Mutating a minibinder against Cu-Zn superoxide dismutase

The target is Cu-Zn superoxide dismutase from Alphaproteobacteria.

Target sequence: MRYLTILPLAMAGMLGACATSGAGGGAEPPAPAATTASVALAGPDGASLGSATLTQLDGGVRVAVEGQGLPPGAHGLHLHMVGLCEGPGFVSAGTHWNPTHMVHGKDAQGGPHWGDLPNLIVGTDGAGRVEATIPGARLTGGDNPLIDADGAALVVHASPDDYRTDPTGNSGGRIACGVVVPN

Starting binder sequence: QRRRRYFDWDELTPEQKEVFKEFLRELERRGEANFDTPENYDEFLEAFDRYANERGVKFRWRYQ

Backbone model:
């Protein structure tokens, strides 16, 4: 580290000549835009049930999810509008992330929610993976960022999403939840 | 087909958002968070509207 008298300007970056620290008074600068985010999935008892990585692309957000310790079968998988995972029901995460005010499901007329992801298919070993891209979405910035002041959560459901039935695809209860944390 | 009411999350004030989050916590405490069918979702929105009105916080509902 470095530092010395703070100037009215932000840090002056010179080879071998300067140091920086937090803001020296006045307005705090805006936080940098995030290009990736992480999720740690946990059950109501706190058991680790997987993870996800979200990546900002030019044309949308890529979501890569890895489940572990989950029941075999297909599980509904959705981004929710509130970054809170208070158990046991994870109701605090709110409803599906839906900034375009669509109905549920990629196979529904007038769908999908932006938060509607493909089912997580879990094998007999309790593991599963899925990757999808949300066209037009942004992690931060723009008109409808996923990570706003209220955050977002990723939720794994007990039953398969049927991709058609509003509001959840009949995917049932919430068995894993994780807050989307910008990196 | 019945018009769906909704609210625009990004247009809500911090107070309105906090009331929604408090409502979700209340549903969790009651064990009543079942909105996986159209009927249960309508009941959820109606309960939320009542909850907010009781607290003097109004939502501008939109329809589609």
């Amino acid at each position: 580290m470095r530092y010395l008298t703070i100037l009215p300007l932000a840090m002056a970056g010179m080879l071998g000549a300067c140091a920086t620290s937090g803001a020296g008074g006045g307005a705090e600068p805006p936080a940098p835009a995030a290009t990736t985010a992480s999720v740690a999935l946990a059950g109501p008892d706190g058991a680790s049930l997987g993870s996800a990585t979200l990546t900002q692309l030019d044309g949308g957000v890529r979501v890569a999810v890895e489940g572990q310790g989950l029941p075999p079968g297909a599980h509904g998988l959705h981004l929710h509008m509130v970054g809170l995972c208070e158990g046991p029901g994870f109701v605090s995460a709110g409803t599906h992330w839906n900034p375009t005010h669509m109905v549920h499901g990629k196979d529904a007329q007038g769908g999908p929610h932006w938060g509607d992801l493909p089912n997580l298919i879990v094998g007999t070993d309790g593991a599963g993976r899925v990757e999808a891209t949300i066209p037009g979405a942004r992690l931060t910035g723009g008109d409808n960022p996923l990570i706003d002041a209220d955050g977002a959560a990723l939720v794994v459901h007990a039953s398969p999403d049927d991709y058609r039935t509003d509001p959840t695809g009949n995917s049932g209860g919430r068995i894993a939840c994780g807050v989307v944390v910008p990196n | 087909q019945r018009r769906r009411r909704y609210f625009d999350w990004d247009e809500l004030t911090p107070e309105q958002k906090e009331v929604f989050k408090e409502f979700l916590r209340e549903l969790e405490r009651r064990g009543e968070a079942n909105f996986d069918t159209p009927e249960n979702y309508d009941e959820f929105l109606e309960a939320f509207d009542r909850y907010a009105n009781e607290r003097g916080v109004k939502f501008r509902w939109r329809y589609q």

Nothing here was measured: every structure and every effect on binding is a computed prediction.

Q: How does the starting binder respond to L24A in its first helix together with T37K in a loop?

A: The pair is computed to be unfavorable, so the starting design remains the current lead. Binder Leu24 rests against target Val91 and Ser92, whereas the shorter Ala24 reaches only Val91. Binder Thr37 just grazes target Pro167 and Asn170, and Lys37 finds no lasting partner. Other contacts rearrange, and binder Lys21 loses its salt bridge to target Asp150. Reduced nonpolar contact at position 24 is a plausible cause, although the two mutations cannot be separated.

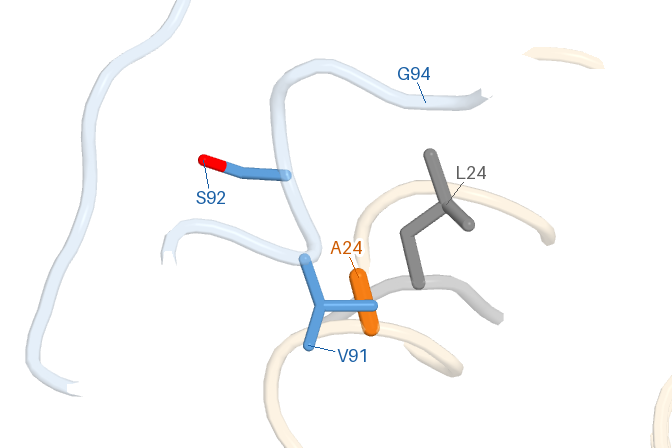
L24A beside target Val91, Ser92 and Gly94, with the old side chain in gray, the new one in orange and target residues in blue. The close-ups each come from a single predicted structure, whose polar contacts are dashed; some don't hold up in repeat predictions, and the text doesn't count them.

Q: What follows from K21L in the first helix combined with the loop mutation F35T?

A: These mutations are predicted to diminish binding sharply, and the lead stands. Binder Lys21 normally lies against target Val82 and pairs with Asp150, while binder Phe35 touches target Val91 and Arg174. The mutant has no reliable placement, so its contacts cannot be read. Leucine cannot form a salt bridge and threonine offers less surface than a ring, so either could contribute.

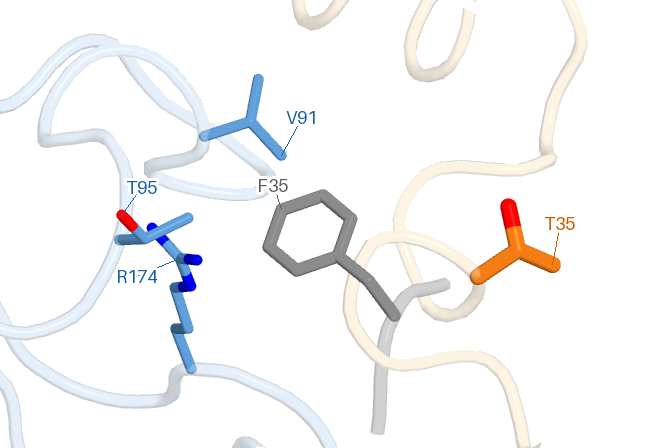
F35T shown with target Val91, Thr95 and Arg174.

Q: What does R25N, also in the first helix, do alone?

A: The modelled interface deteriorates severely, and the mutation is dropped. Binder Arg25 forms a salt bridge with target Glu86, but with Asn25 the binder's position becomes uncertain. Asparagine is shorter and uncharged, which suggests that a long, positive side chain is needed to meet this acidic loop residue.

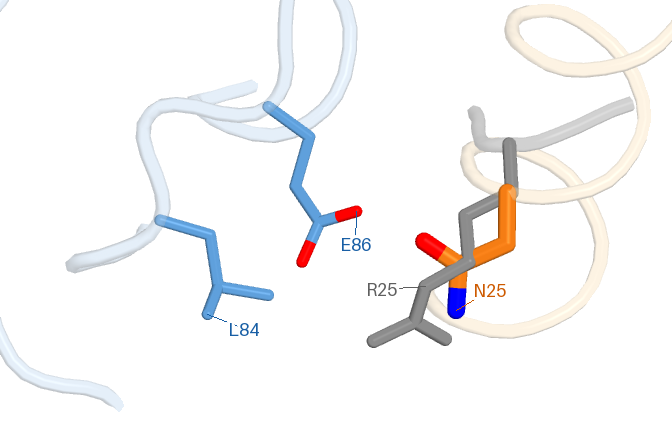
R25N near target Leu84 and Glu86.

Q: Further along that helix, what is the effect of E28I?

A: It is expected to hurt a great deal, so Glu28 stays. Binder Glu28 sits against target Pro88, Gly89 and Val91 and hydrogen bonds to the backbone of Gly89, Phe90 and Val91. Ile28 touches Val91 and Ser92 but cannot make these bonds. A carboxylate is well suited to accepting hydrogen bonds from backbone NH groups, and nonpolar contact appears to be a poor substitute here.

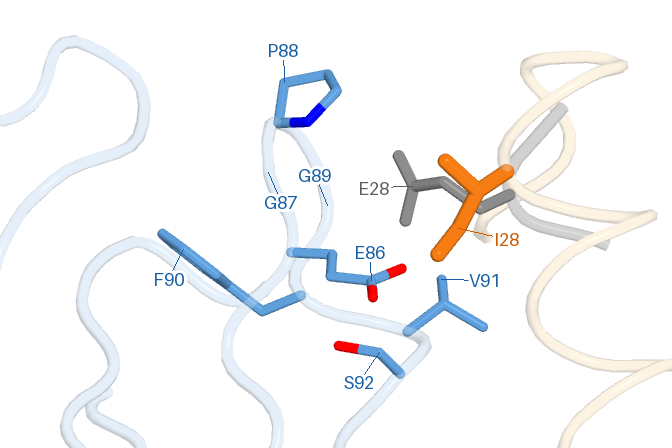
E28I alongside the target stretch from Glu86 to Ser92.

Q: How does the loop mutation F35Y compare with the current lead?

A: Predicted binding is essentially unchanged, and Phe35 is retained. Binder Phe35 contacts target Val91 and Arg174, yet Tyr35 makes no consistent contact, and binder Ala33 also leaves Val91. Since these losses cost so little, this part of the binder loop is probably a secondary support.

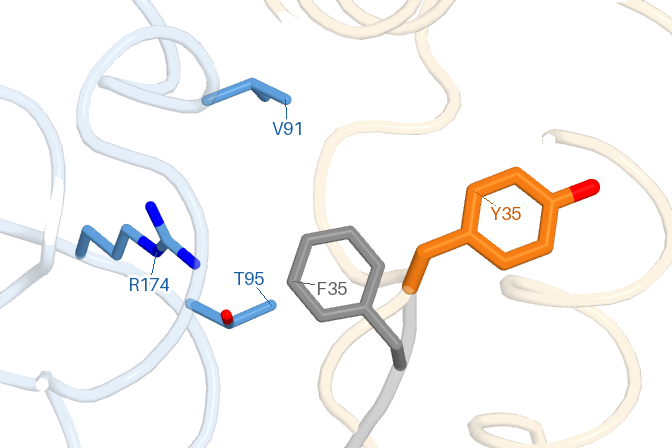
F35Y with target Val91, Thr95 and Arg174.

Q: What happens with D8E in a loop and Y41G in the second helix?

A: The modelled interface deteriorates, and neither mutation is kept. Binder Asp8 touches target His101, and Glu8 keeps that contact and hydrogen bonds to it. Binder Tyr41 lies against target Pro167, which Gly41 hardly reaches, and the binder shifts position. Glycine removes the ring and tends to destabilize helices, making it the likelier cause, though it is not tested alone.

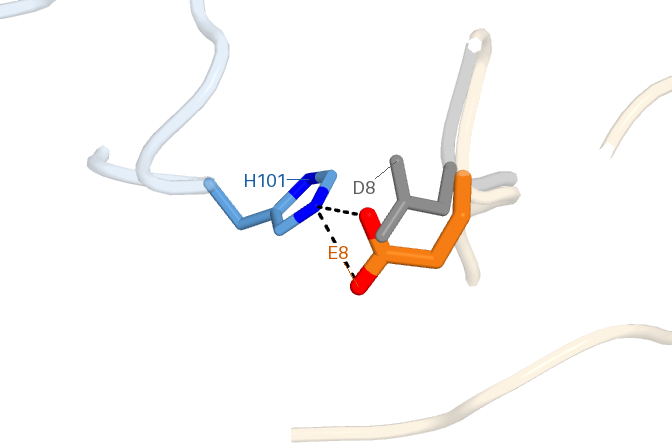
D8E next to target His101.

Q: How does the binder fare with L24V in the first helix and F35W in the loop?

A: This mutant is computed to be strongly unfavorable and is set aside. In the lead, binder Leu24 meets target Val91 and Ser92, and binder Phe35 meets Val91 and Arg174. No dependable arrangement emerges for the mutant. Valine is shorter than leucine and less suited to a helix, while tryptophan needs more room than phenylalanine, so either might disturb the fit around Val91.

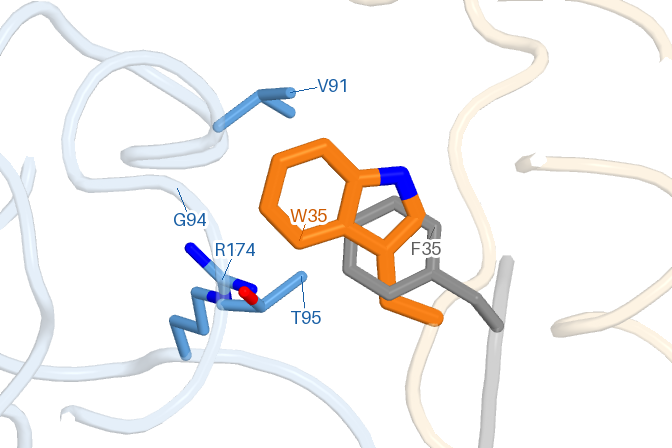
F35W, with the mutant laid onto the earlier design's pose, near target Val91, Gly94, Thr95 and Arg174.

Q: What about the single helix mutation L24Q?

A: L24Q is predicted to diminish binding greatly, so Leu24 remains. The binder no longer settles convincingly on the target. Glutamine is close to leucine in size, but it would bring a polar amide to the spot where leucine covers target Val91 and Ser92. This points to a need for nonpolar character at binder position 24.

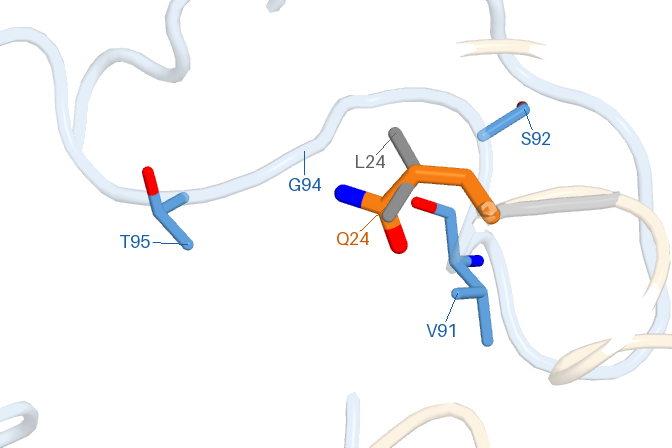
L24Q, with the mutant laid onto the earlier design's pose, beside target Val91, Ser92, Gly94 and Thr95.

Q: What comes of pairing W9K in a loop with Y41W in the second helix?

A: The modelled interface improves, and this mutant becomes the current lead. Binder Trp9 touches target Met81, Val82 and Asp150 and hydrogen bonds to Asp150. Lys9 keeps the Met81 contact and forms salt bridges with Asp148 and Asp150. Binder Trp41 extends to target Thr95 while holding the Pro167 contact that Tyr41 makes. A positive charge suits the aspartates and a broader ring covers more surface, but the gain belongs to the pair.

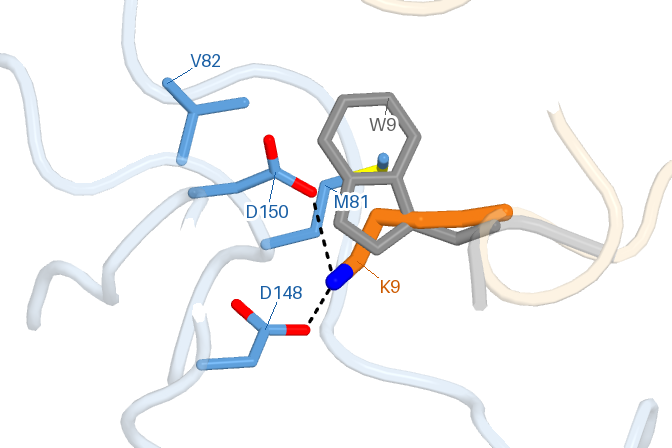
W9K among target Met81, Val82, Asp148 and Asp150.

Q: With Lys9 and Trp41 in place, what does the loop mutation D8Y do?

A: It is predicted to boost binding, and Tyr8 joins the lead. In this background, binder Asp8 touches and hydrogen bonds to target His101, while Tyr8 lies against it without that bond. The binder shifts: its Lys9 gains a hydrogen bond to the backbone of target Met81, and its Asp10 bonds to His101 and is no longer close to the like charge of target Asp148. Binder Tyr6 leaves His101. The benefit may come as much from this rearrangement as from the new ring.

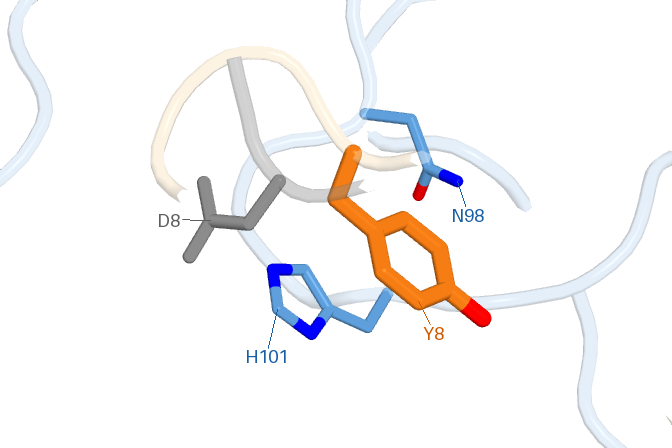
D8Y with target Asn98 and His101.

Q: What is the result of two loop prolines, R2P and F35P?

A: Together they are expected to hurt, and the lead is unchanged. Binder position 2 has no stable target contact before or after. Binder Pro35 only brushes target Thr95, Pro167, Thr168 and Arg174, in place of the firmer contacts of Phe35 with Val91 and Arg174, and the binder moves. Because Tyr35 loses those contacts at little cost, proline's restriction of the backbone, at either position, may be the better explanation.

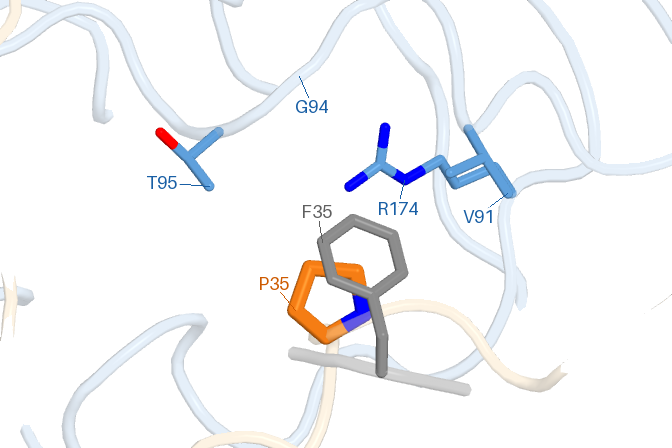
F35P near target Val91, Gly94, Thr95 and Arg174.

Q: What if the loop reversion K9W is combined with T37N?

A: The combination is computed to be about neutral and is not adopted. Binder Lys9 gives up its salt bridges to target Asp148 and Asp150 and its bond to the Met81 backbone. Trp9 instead lies against Met81, Val82 and Asp150 and hydrogen bonds to Asp150. Binder Asn37 loses the faint contact of Thr37 with target Pro167, and the binder shifts. Position 9 seems able to serve this patch through either charge or aromatic surface.

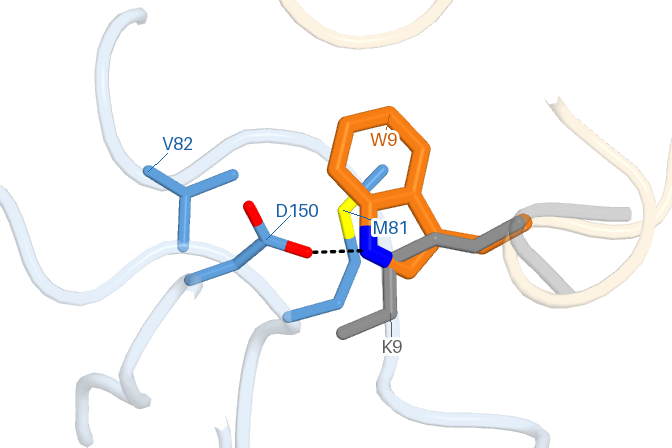
K9W, with the old binder laid onto the new pose, beside target Met81, Val82 and Asp150.

Q: How do F35V in the loop and W41Y in the second helix compare with the lead?

A: The modelled interface is about as good as before, so Phe35 and Trp41 stay. Binder Val35 keeps the contact with target Val91 but not Arg174, and binder Ala33 moves onto target Gly89 and Val91. Binder Tyr41 covers target Thr95 and Pro167, as Trp41 does, and also reaches Thr168. Either ring appears workable at position 41, although the two mutations could be offsetting each other.

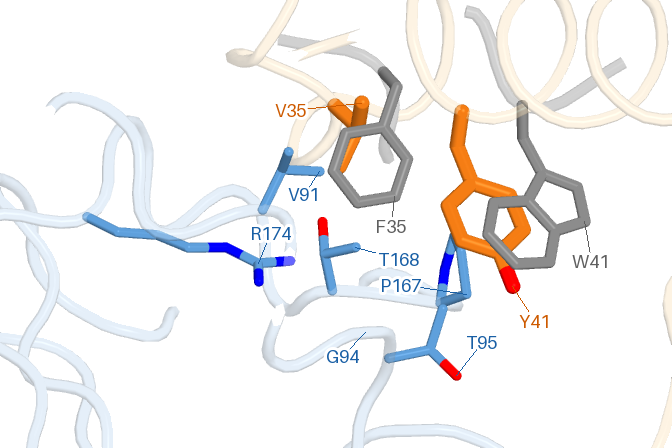
F35V and W41Y with target Val91, Gly94, Thr95, Pro167, Thr168 and Arg174.

Q: Back in the first helix, what does L24F do?

A: It is computed to be unfavorable, and Leu24 is kept. In the current lead, binder Leu24 contacts target Val91, Ser92 and Gly94. Phe24 retains Val91 and Gly94 but exchanges Ser92 for Thr95. Read alongside the alanine, valine and glutamine mutants, this suggests that the site selects for leucine's shape as well as its nonpolar character.

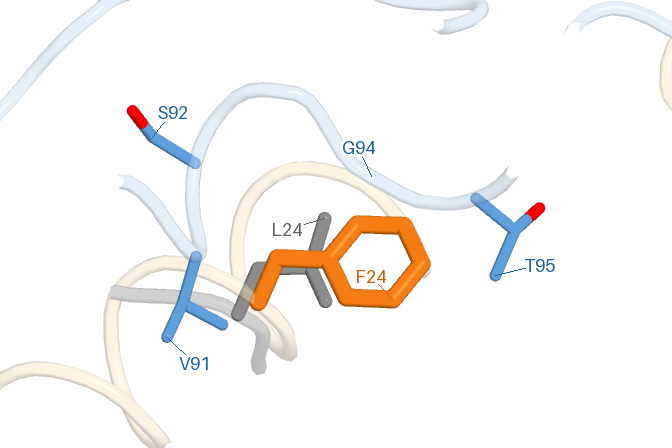
L24F against target Val91, Ser92, Gly94 and Thr95.

Q: What is the effect of Y63E in the binder's second strand?

A: The mutation is expected to help, and it is carried into the lead. Neither Tyr63 nor Glu63 has a persistent contact with the target. Elsewhere, binder Arg4 forms a salt bridge with target Asp166, and binder Lys9 loses some contact with target Asp150. The effect is presumably indirect, and the contacts do not clearly explain it.

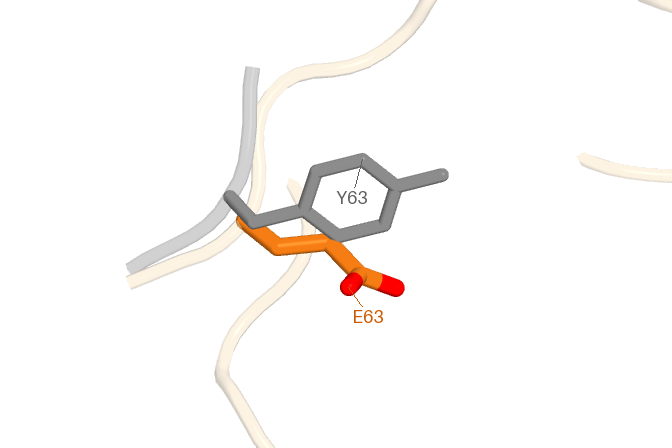
Y63E, with no target residue close enough to be drawn.

The best design overall carries D8Y, W9K, Y41W and Y63E. Its modelled interface is much better than that of the starting binder and is predicted with confidence.

Final binder sequence: QRRRRYFYKDELTPEQKEVFKEFLRELERRGEANFDTPENWDEFLEAFDRYANERGVKFRWREQ

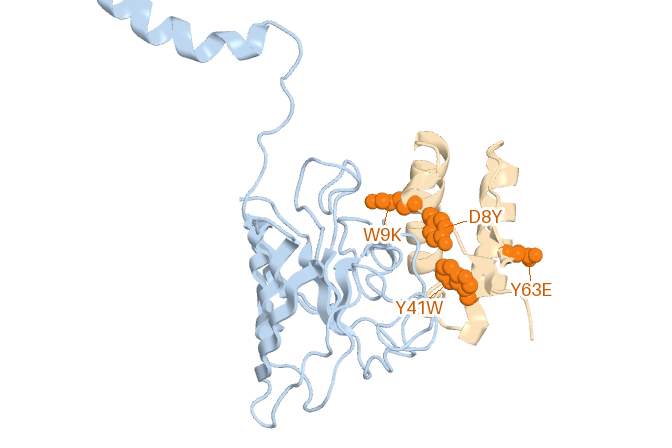
The whole final complex, with the target in pale blue, the binder in pale orange and the side chains that differ from the start as orange spheres.

The predictions favor a binder anchored by its first helix: Leu24 against target Val91 and Ser92, positively charged Arg25 facing Glu86, and Glu28 hydrogen bonding to the backbone from Gly89 to Val91. The target's acidic patch at Asp148 and Asp150 is met by binder Lys9, with Lys17 and Lys21 also pairing with Asp150, though tryptophan seems acceptable at position 9. Binder Tyr8 is preferred to aspartate beside target His101, and tryptophan or tyrosine at binder position 41 covers target Thr95 and Pro167. Away from the interface, glutamate is favored over tyrosine at binder position 63.

The clearest things to avoid, by these predictions, are a polar or aromatic replacement for Leu24, a short neutral residue in place of Arg25, and a nonpolar one in place of Glu28. Binder position 35 is more tolerant, accepting tyrosine and apparently valine. Shortening Leu24, removing the charge of Lys21, placing glycine at 41, or putting threonine, tryptophan or proline at 35 also looks risky, but each is seen only alongside another mutation.